The target was a CHCH domain-containing protein from Caryophyllales, possibly a single domain of it.

Target sequence: MAASAVDAVGEPIPTSAVLMASSKHIGLRCHGENVEFLKCKKKDSNPEKCLDKGNQVTRCVFGLLRDLHQRCTKEMDSYVGCMYYHTNEFDLCRKEQQEFEKACPLE

Starting nanobody, numbered sequentially rather than by an antibody scheme: QVQLVESGGGLVQAGGSLRLSCAASGFPVSRLNMYWYRQAPGKEREWVAAILTIGGSTEYADSVKGRFTISRDNAKNTVYLQMNSLKPEDTAVYYCYVLIRREYWGQGTQVTVSA

Co-folded model of the target and the binder:
């Protein structure tokens, strides 16, 4: 996963380090939105028909990332910074991951 | 190798404006959350503003909302704090901050707001 895109005002979308560090939380919290999007894609191959469902996935992910940052600021920054530094090598960031998951438990 | 250098502080009358700059080296400011903190004499360092990598979101302490704006210029690798409608209680040393495996702070820039 590469994080090189920016929005219309030049601000970056979530980097790969942010997404990889939060991947377990995203998978649990946004599961329902992902399932509804996939169901829509199965029933209708026209991508325009599923734009609303895709937007719901995106809103869930951004909302979750902001929630995690507010609740676990230092732990999330530390884990993301480690993943950025080591190019998403999970094995090199296990201490940071454990502190992040302790501060923001998986549910 | 990571360095943060703040500039733009000074003396200004209440109601005035200043723009602080934080020139970063050793990492791109677009890739990590960046923060401004401040420390008034005799007080603990307190958070002021953040610019996040999560959709370009910005966040502010309640005491500065509506008056301060954090931004960044990726081409210059610099983060800014535009401070408007300054009050004497904004007097502090302002610090730029990033966390990359360890905490990095700039040296700070003094902002003094006279009544």
């Amino acid at each position: 996963m590469a994080a090189s895109a920016v929005d219309a005002v030049g601000e970056p979308i979530p980097t790969s380090a942010v997404l990889m560090a939060s991947s377990k939380h995203i998978g649990l919290r946004c599961h329902g939105e992902n399932v509804e999007f996939l169901k829509c894609k199965k029933k209708d191959s026209n991508p325009e028909k599923c734009l609303d469902k895709g937007n719901q996935v995106t809103r869930c992910v951004f909302g979750l990332l902001r929630d995690l940052h507010q609740r676990c600021t230092k732990e999330m920054d530390s884990y993301v910074g480690c993943m950025y530094y080591h190019t998403n090598e999970f094995d090199l960031c296990r201490k940071e991951q454990q502190e992040f998951e302790k501060a923001c438990p998986l549910e | 190798q990571v360095q943060l250098v703040e500039s733009g502080g000074g003396l200004v009358q209440a109601g005035g404006s200043l723009r602080l700059s934080c020139a970063a080296s050793g990492f791109p400011v677009s890739r990590l959350n960046m923060y401004w903190y401040r420390q008034a004499p005799g007080k603990e360092r307190e958070w002021v503003a953040a610019i996040l990598t999560i959709g370009g979101s910005t966040e502010y302490a309640d005491s500065v909302k509506g008056r301060f704006t954090i931004s960044r210029d990726n081409a210059k690798n610099t983060v800014y704090l535009q401070m408007n409608s300054l009050k004497p209680e904004d007097t502090a040393v302002y610090y730029c901050y990033v966390l990359i495996r360890r905490e990095y702070w700039g040296q700070g820039t003094q902002v003094t707001v006279s009544a």

All structures and outcomes here were computed from models of the binding interface, not measured.

## Trial 1: positions 28 and 51

Binder proline 28 was changed to serine and isoleucine 51 to aspartate. The CDR1 proline had grazed target Tyr84, while the CDR2 isoleucine had no consistent target contact. The calculation strongly disfavored the pair, and the starting design remained the parent sequence. No reliable pose emerged. A charge at a position that may face the nanobody's core was one possible cause.

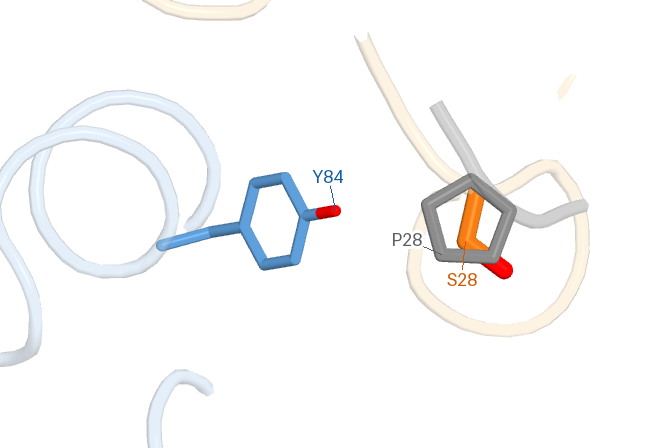
Proline 28 to serine near target Tyr84, with the old side chain gray, the new one orange and target residues blue. The close-ups each come from a single predicted structure, whose polar contacts are dashed; the text follows the consensus of the predictions, so the two can differ.

## Trial 2: positions 53 and 103

This trial changed threonine 53 to methionine and glutamate 103 to serine. The CDR2 threonine had lightly touched the target's Pro12–Thr15 stretch and Val18, and the CDR3 glutamate had formed a salt bridge with target Lys74. Predicted affinity decreased sharply, and both were discarded. The binder could not be placed with confidence, perhaps through crowding by methionine or removal of the charge pair.

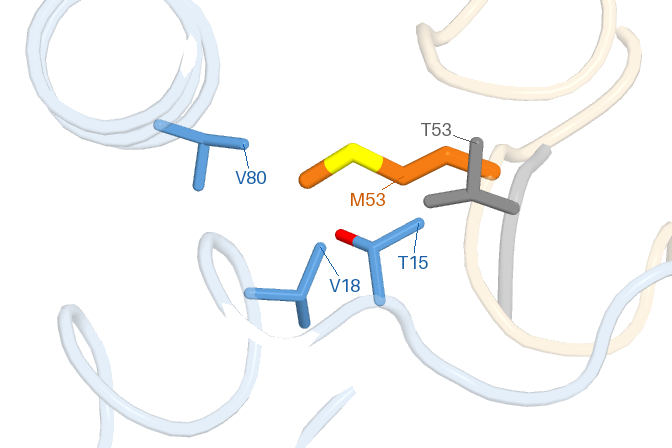
Threonine 53 to methionine, superimposed, with target Thr15, Val18 and Val80.

## Trial 3: position 32

Leucine 32, which lay against target Tyr84 from CDR1, was changed to tyrosine. The result was a large predicted loss, so leucine stayed. This substitution alone left the pose uncertain, suggesting that the space beside target Tyr84 suited a compact aliphatic group better than a long, rigid ring.

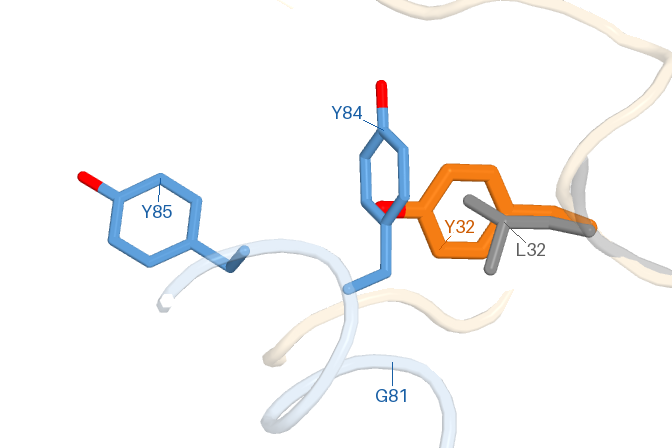
Leucine 32 to tyrosine, superimposed, with target Gly81, Tyr84 and Tyr85.

## Trial 4: positions 56 and 57

In CDR2, glycine 56 went to serine and serine 57 to histidine. The glycine had brushed target Glu11 and Pro12, and the serine had hydrogen-bonded to target Arg66. The pair was heavily disfavored by the calculation and dropped. No dependable pose was found. Histidine may have fitted poorly beside the arginine, though its effect was not isolated.

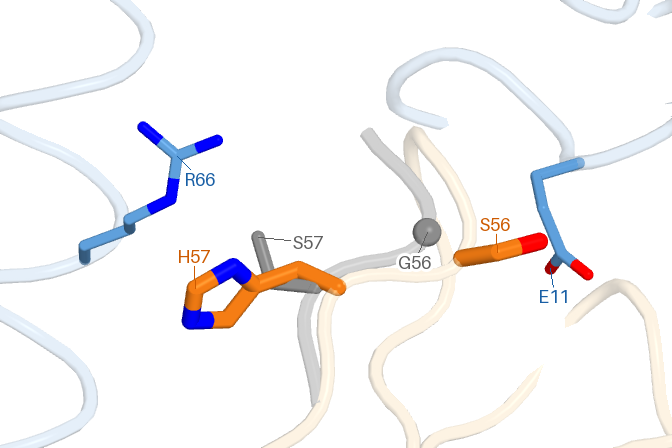
Glycine 56 to serine and serine 57 to histidine, superimposed, with target Glu11 and Arg66.

## Trial 5: position 56

Glycine 56, only marginally in contact with target Glu11 and Pro12, was changed to valine. Predicted affinity increased, and the variant became the parent sequence. Val56 packed against target Arg66. Nearby, binder Thr53 gained a backbone-to-backbone hydrogen bond with target Thr15, and binder Ile54 reached target Val18. Valine probably added nonpolar surface against the arginine's carbon chain while helping to seat CDR2.

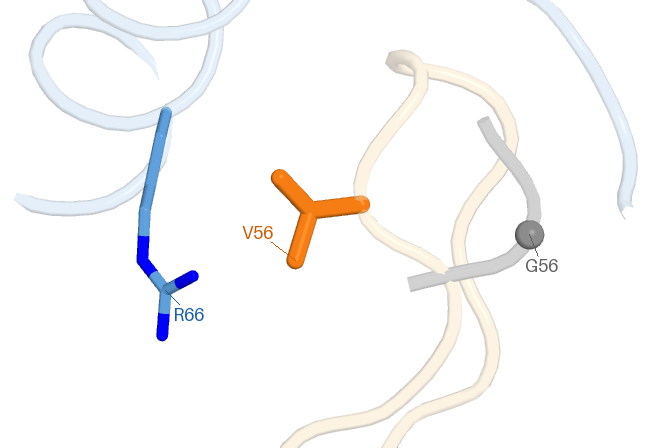
Glycine 56 to valine, superimposed, with target Arg66.

## Trial 6: positions 53 and 55

The substitutions were threonine 53 to asparagine and glycine 55 to leucine. The threonine had packed on target Thr15 and shared a backbone hydrogen bond with it. The glycine had skimmed target Pro12, Ile13, Pro14 and Phe62. A large predicted loss followed, and neither was kept. The model gave no convincing pose. Leucine may have lacked room, or asparagine may have missed the packing supplied by threonine's methyl group.

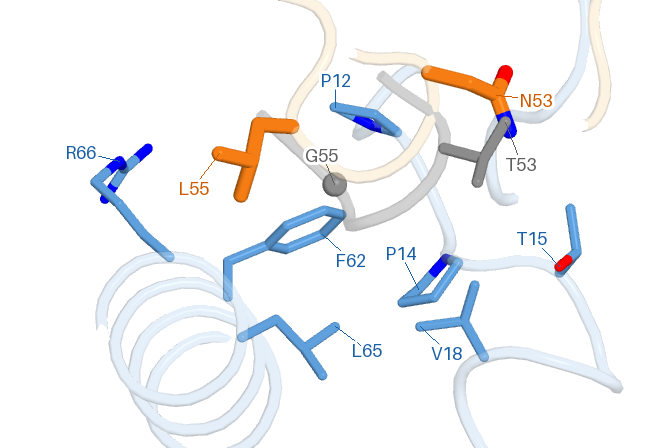
Threonine 53 to asparagine and glycine 55 to leucine, with target residues including Pro14, Thr15 and Phe62.

## Trial 7: positions 55 and 103

Glycine 55, lightly touching target Pro12–Pro14 and Phe62, was changed to isoleucine, and glutamate 103, paired with target Lys74, to lysine. Predicted affinity fell steeply, leaving the parent sequence unchanged. The pose was unreliable. Isoleucine could have strained the CDR2 turn, and the new lysine could have repelled the target's.

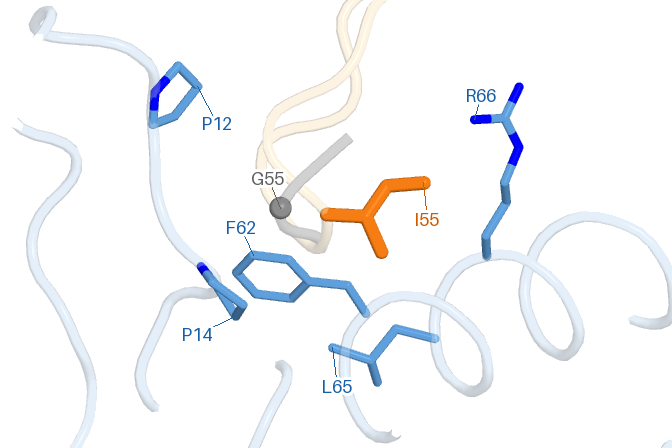
Glycine 55 to isoleucine, superimposed, with target Pro12, Pro14, Phe62, Leu65 and Arg66.

## Trial 8: positions 56 and 101

Valine 56 was returned to glycine, and arginine 101 in CDR3 was changed to proline. They had rested on target Arg66 and Tyr85, respectively. The calculation strongly disfavored this variant, which was set aside. It had no trustworthy pose. Since it differed from the starting design only by Pro101, the proline was the likely cause, offering little reach and constraining the loop's backbone.

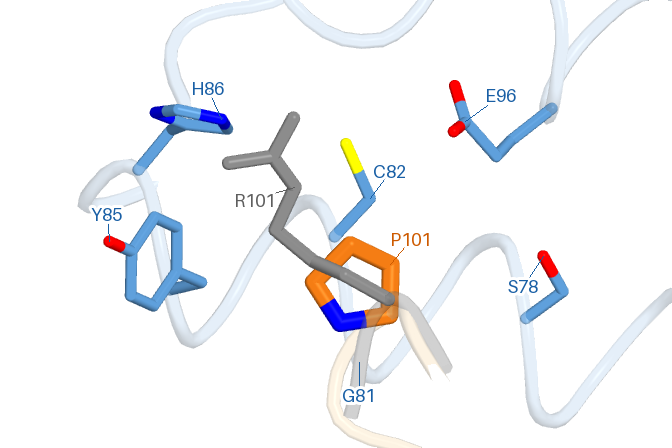
Arginine 101 to proline, with target residues including Cys82, Tyr85 and His86.

## Trial 9: positions 56 and 101

Here valine 56, against target Arg66, went to aspartate, and arginine 101, against target Tyr85, to tryptophan. The predicted loss was large, and the parent sequence stood. No binding arrangement was modelled with confidence. Aspartate gave up nonpolar surface and tryptophan replaced a flexible chain with a bulky ring, so either could have been responsible.

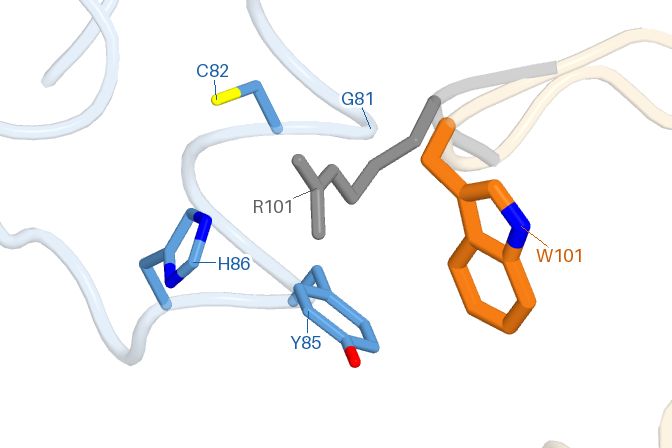
Arginine 101 to tryptophan, superimposed, with target Gly81, Cys82, Tyr85 and His86.

## Trial 10: position 54

Isoleucine 54 in CDR2, packed against target Val18, Leu65, Arg66 and His69, was changed to tyrosine. Predicted affinity decreased, and isoleucine was retained. Tyr54 contacted target Pro14, Val18, Leu65, His69 and Met76 and hydrogen-bonded to His69. However, binder Asn33 lost its own bond to that histidine, and binder Thr53 lost its packing and backbone bond with target Thr15. The larger ring seemed to gain contacts at its neighbors' expense.

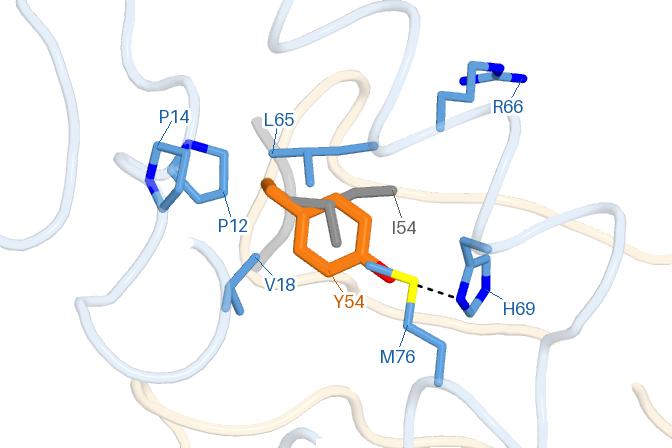
Isoleucine 54 to tyrosine, with target residues including Val18, Leu65, His69 and Met76.

## Trial 11: positions 27 and 31

In CDR1, phenylalanine 27 was changed to histidine and arginine 31 to histidine. The phenylalanine had just reached target Tyr84, and the arginine had packed on it. The pair was strongly disfavored by the calculation and was not carried forward. The pose became uncertain, possibly because the shorter, polar rings covered that tyrosine less well.

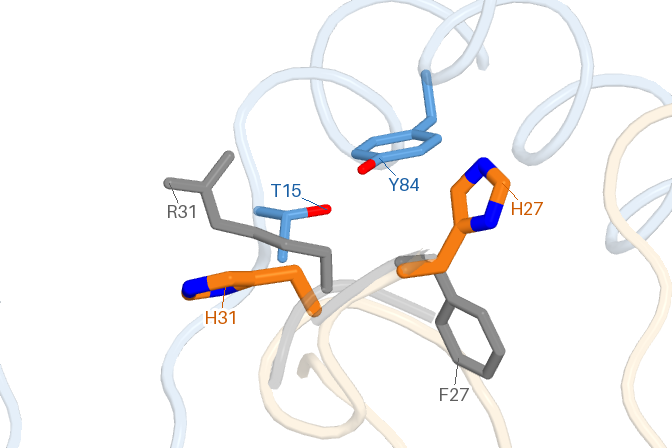
Phenylalanine 27 to histidine and arginine 31 to histidine, superimposed, with target Thr15 and Tyr84.

## Trial 12: positions 52 and 100

Leucine 52 went to glutamine and isoleucine 100 to valine. The CDR2 leucine had packed on target His69, while the CDR3 isoleucine had made glancing contact with target Gly81, Tyr84 and Tyr85. Predicted affinity dropped markedly, and both were rejected. No reliable pose remained. Each substitution reduced nonpolar surface, which may have weakened the packing.

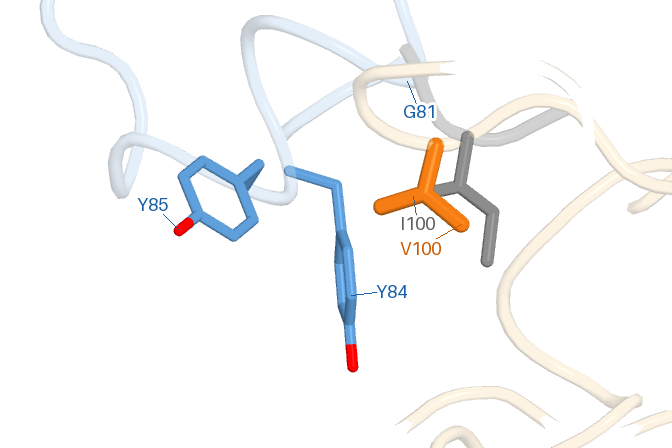
Isoleucine 100 to valine, with target Gly81, Tyr84 and Tyr85.

## Trial 13: positions 28 and 101

Proline 28, by then packed on target Tyr84, was changed to isoleucine, and arginine 101, on target Tyr85, to lysine. The calculation favored the pair, and both entered the parent sequence. Ile28 made a backbone hydrogen bond to target Tyr84, and binder Phe27 packed on the same ring. Lys101 lay against target Cys82, Tyr85 and His86 and hydrogen-bonded to His86, while binder Tyr35 stopped packing on target His69. Replacing proline freed a backbone NH, and the slimmer lysine may have fitted the helix better, but neither effect was isolated.

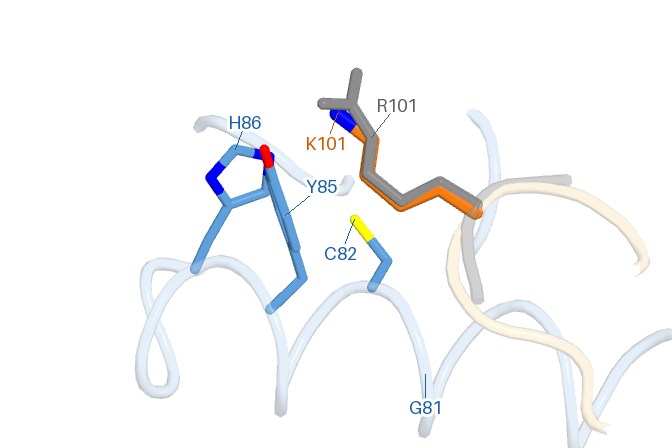
Arginine 101 to lysine, with target Gly81, Cys82, Tyr85 and His86.

## Trial 14: positions 35 and 55

This trial changed tyrosine 35 to leucine and glycine 55 to methionine. The CDR1 tyrosine had hydrogen-bonded to target His69 and Asp77 and packed on the aspartate. The glycine had grazed target Pro12, Pro14 and Phe62. A large predicted loss ruled out the pair. The binder's placement was uncertain. Leucine lacked the hydroxyl for those bonds, and methionine may have crowded the turn.

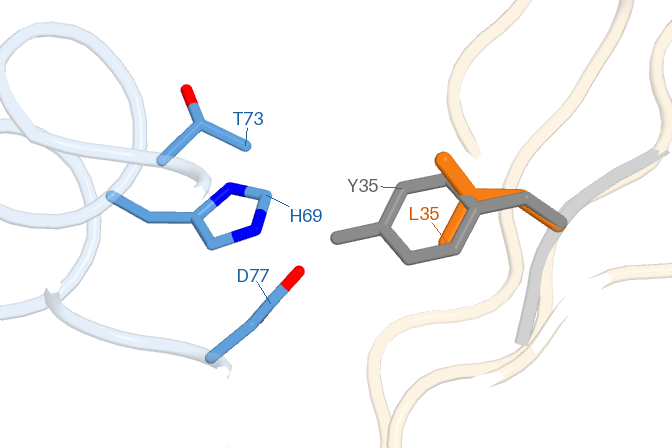
Tyrosine 35 to leucine, superimposed, with target His69, Thr73 and Asp77.

## Trial 15: positions 53 and 57

Threonine 53 was changed to valine and serine 57 to aspartate. The threonine had held target Thr15 through packing and a backbone hydrogen bond, whereas the serine no longer had a stable contact. The outcome was a predicted gain, and the variant became the parent sequence. Val53 kept the packing without the hydrogen bond, Asp57 formed a salt bridge with target Arg66, and binder Val56 gained contact with target Ile13. The charge pair plausibly helped while valine preserved threonine's branched shape, though they were tested only together.

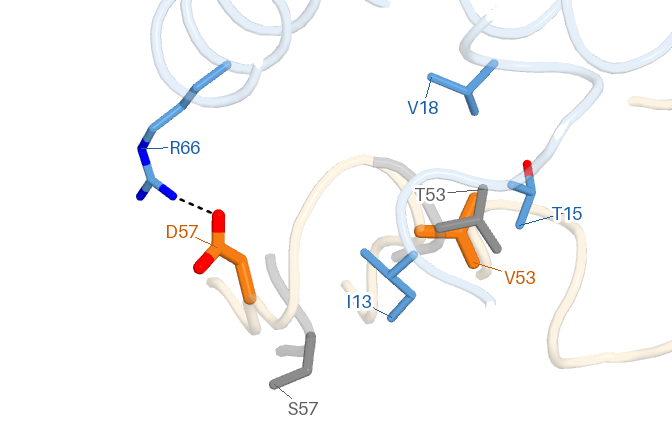
Threonine 53 to valine and serine 57 to aspartate, with target Ile13, Thr15, Val18 and Arg66.

## Trial 16: positions 27 and 99

Phenylalanine 27, against target Tyr84, went to tyrosine, and leucine 99 in CDR3, against target Asp77 and Ser78, to glutamate. Predicted affinity decreased greatly, so neither was adopted. No credible pose was obtained. Repulsion between glutamate and target Asp77 was a plausible cause, although the added hydroxyl at position 27 could also have contributed.

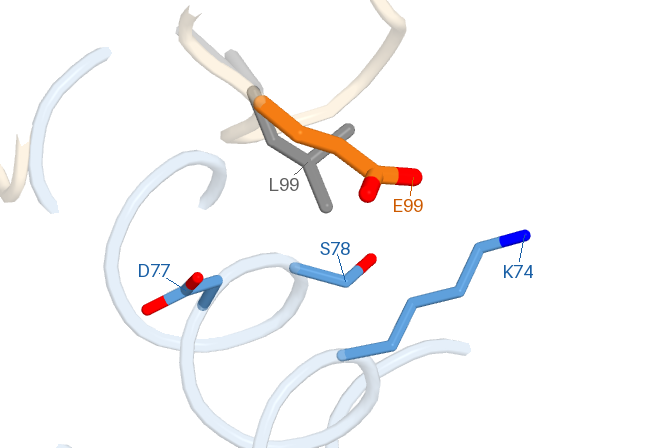
Leucine 99 to glutamate, superimposed, with target Lys74, Asp77 and Ser78.

## Trial 17: positions 30 and 33

In CDR1, serine 30 was changed to asparagine and asparagine 33 to tryptophan. The serine had brushed target Thr15, and Asn33 had hydrogen-bonded to target His69 and Asp77. The calculation strongly disfavored the pair, and the parent sequence was kept. Asn30 still only brushed the threonine. Trp33 packed on target Val18, His69, Met76 and Val80 and bonded to His69, but not to Asp77. Binder Leu32 gained contact with target Val80, while binder Ile54 and Val56 lost target His69 and Ile13, respectively. The bulky ring probably displaced CDR2 as well as giving up a polar anchor.

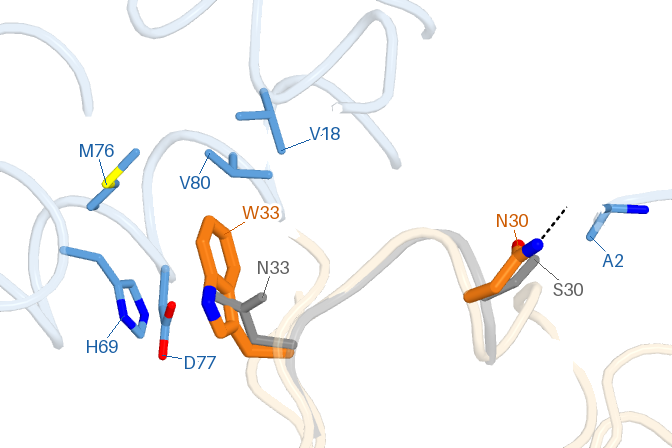
Serine 30 to asparagine and asparagine 33 to tryptophan, with target residues including Val18, His69, Met76 and Asp77.

## What the predictions favor

The best design came from trial 15 and carried proline 28 to isoleucine, threonine 53 to valine, glycine 56 to valine, serine 57 to aspartate and arginine 101 to lysine. It showed a large predicted gain over the start, with moderate confidence in the modelled interface.

Final sequence: QVQLVESGGGLVQAGGSLRLSCAASGFIVSRLNMYWYRQAPGKEREWVAAILVIGVDTEYADSVKGRFTISRDNAKNTVYLQMNSLKPEDTAVYYCYVLIKREYWGQGTQVTVSA

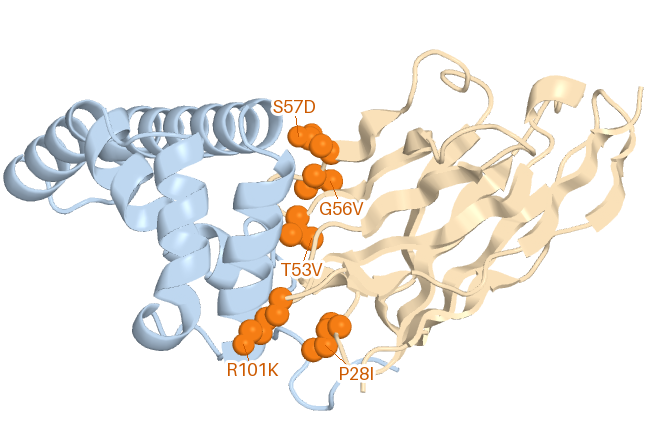
The final complex, with the target pale blue, the binder pale orange and side chains that differ from the start as orange spheres.

The predictions favored small or medium nonpolar side chains in CDR2. Binder Leu52 and Ile54 covered target His69, with Ile54 also reaching target Val18 and Leu65, while binder Val53 and Val56 met target Thr15 and Ile13 in a loop. Acidic binder residues, Asp57 and Glu59, paired with target Arg66.

On the target's helical surface, His69 and Asp77 suited hydrogen-bonding partners, supplied by binder Asn33 and Tyr35. Target Tyr84 was covered by binder Phe27, Arg31 and Leu32, with a backbone bond from binder Ile28. In CDR3, nonpolar Leu99 lay on target Asp77 and Ser78 and Ile100 on target Tyr85, while the flexible Lys101 reached target Cys82, Tyr85 and His86.

The clearest things to avoid were tyrosine at binder position 32 or 54 and proline at 101. Evidence from paired substitutions was less certain, but argued against replacing binder Gly55 with a large residue, putting tryptophan at 33, removing the hydroxyl at 35 or placing an acid at 99. Overall, the calculation favored modest changes that preserved neighboring contacts over large rings that added their own.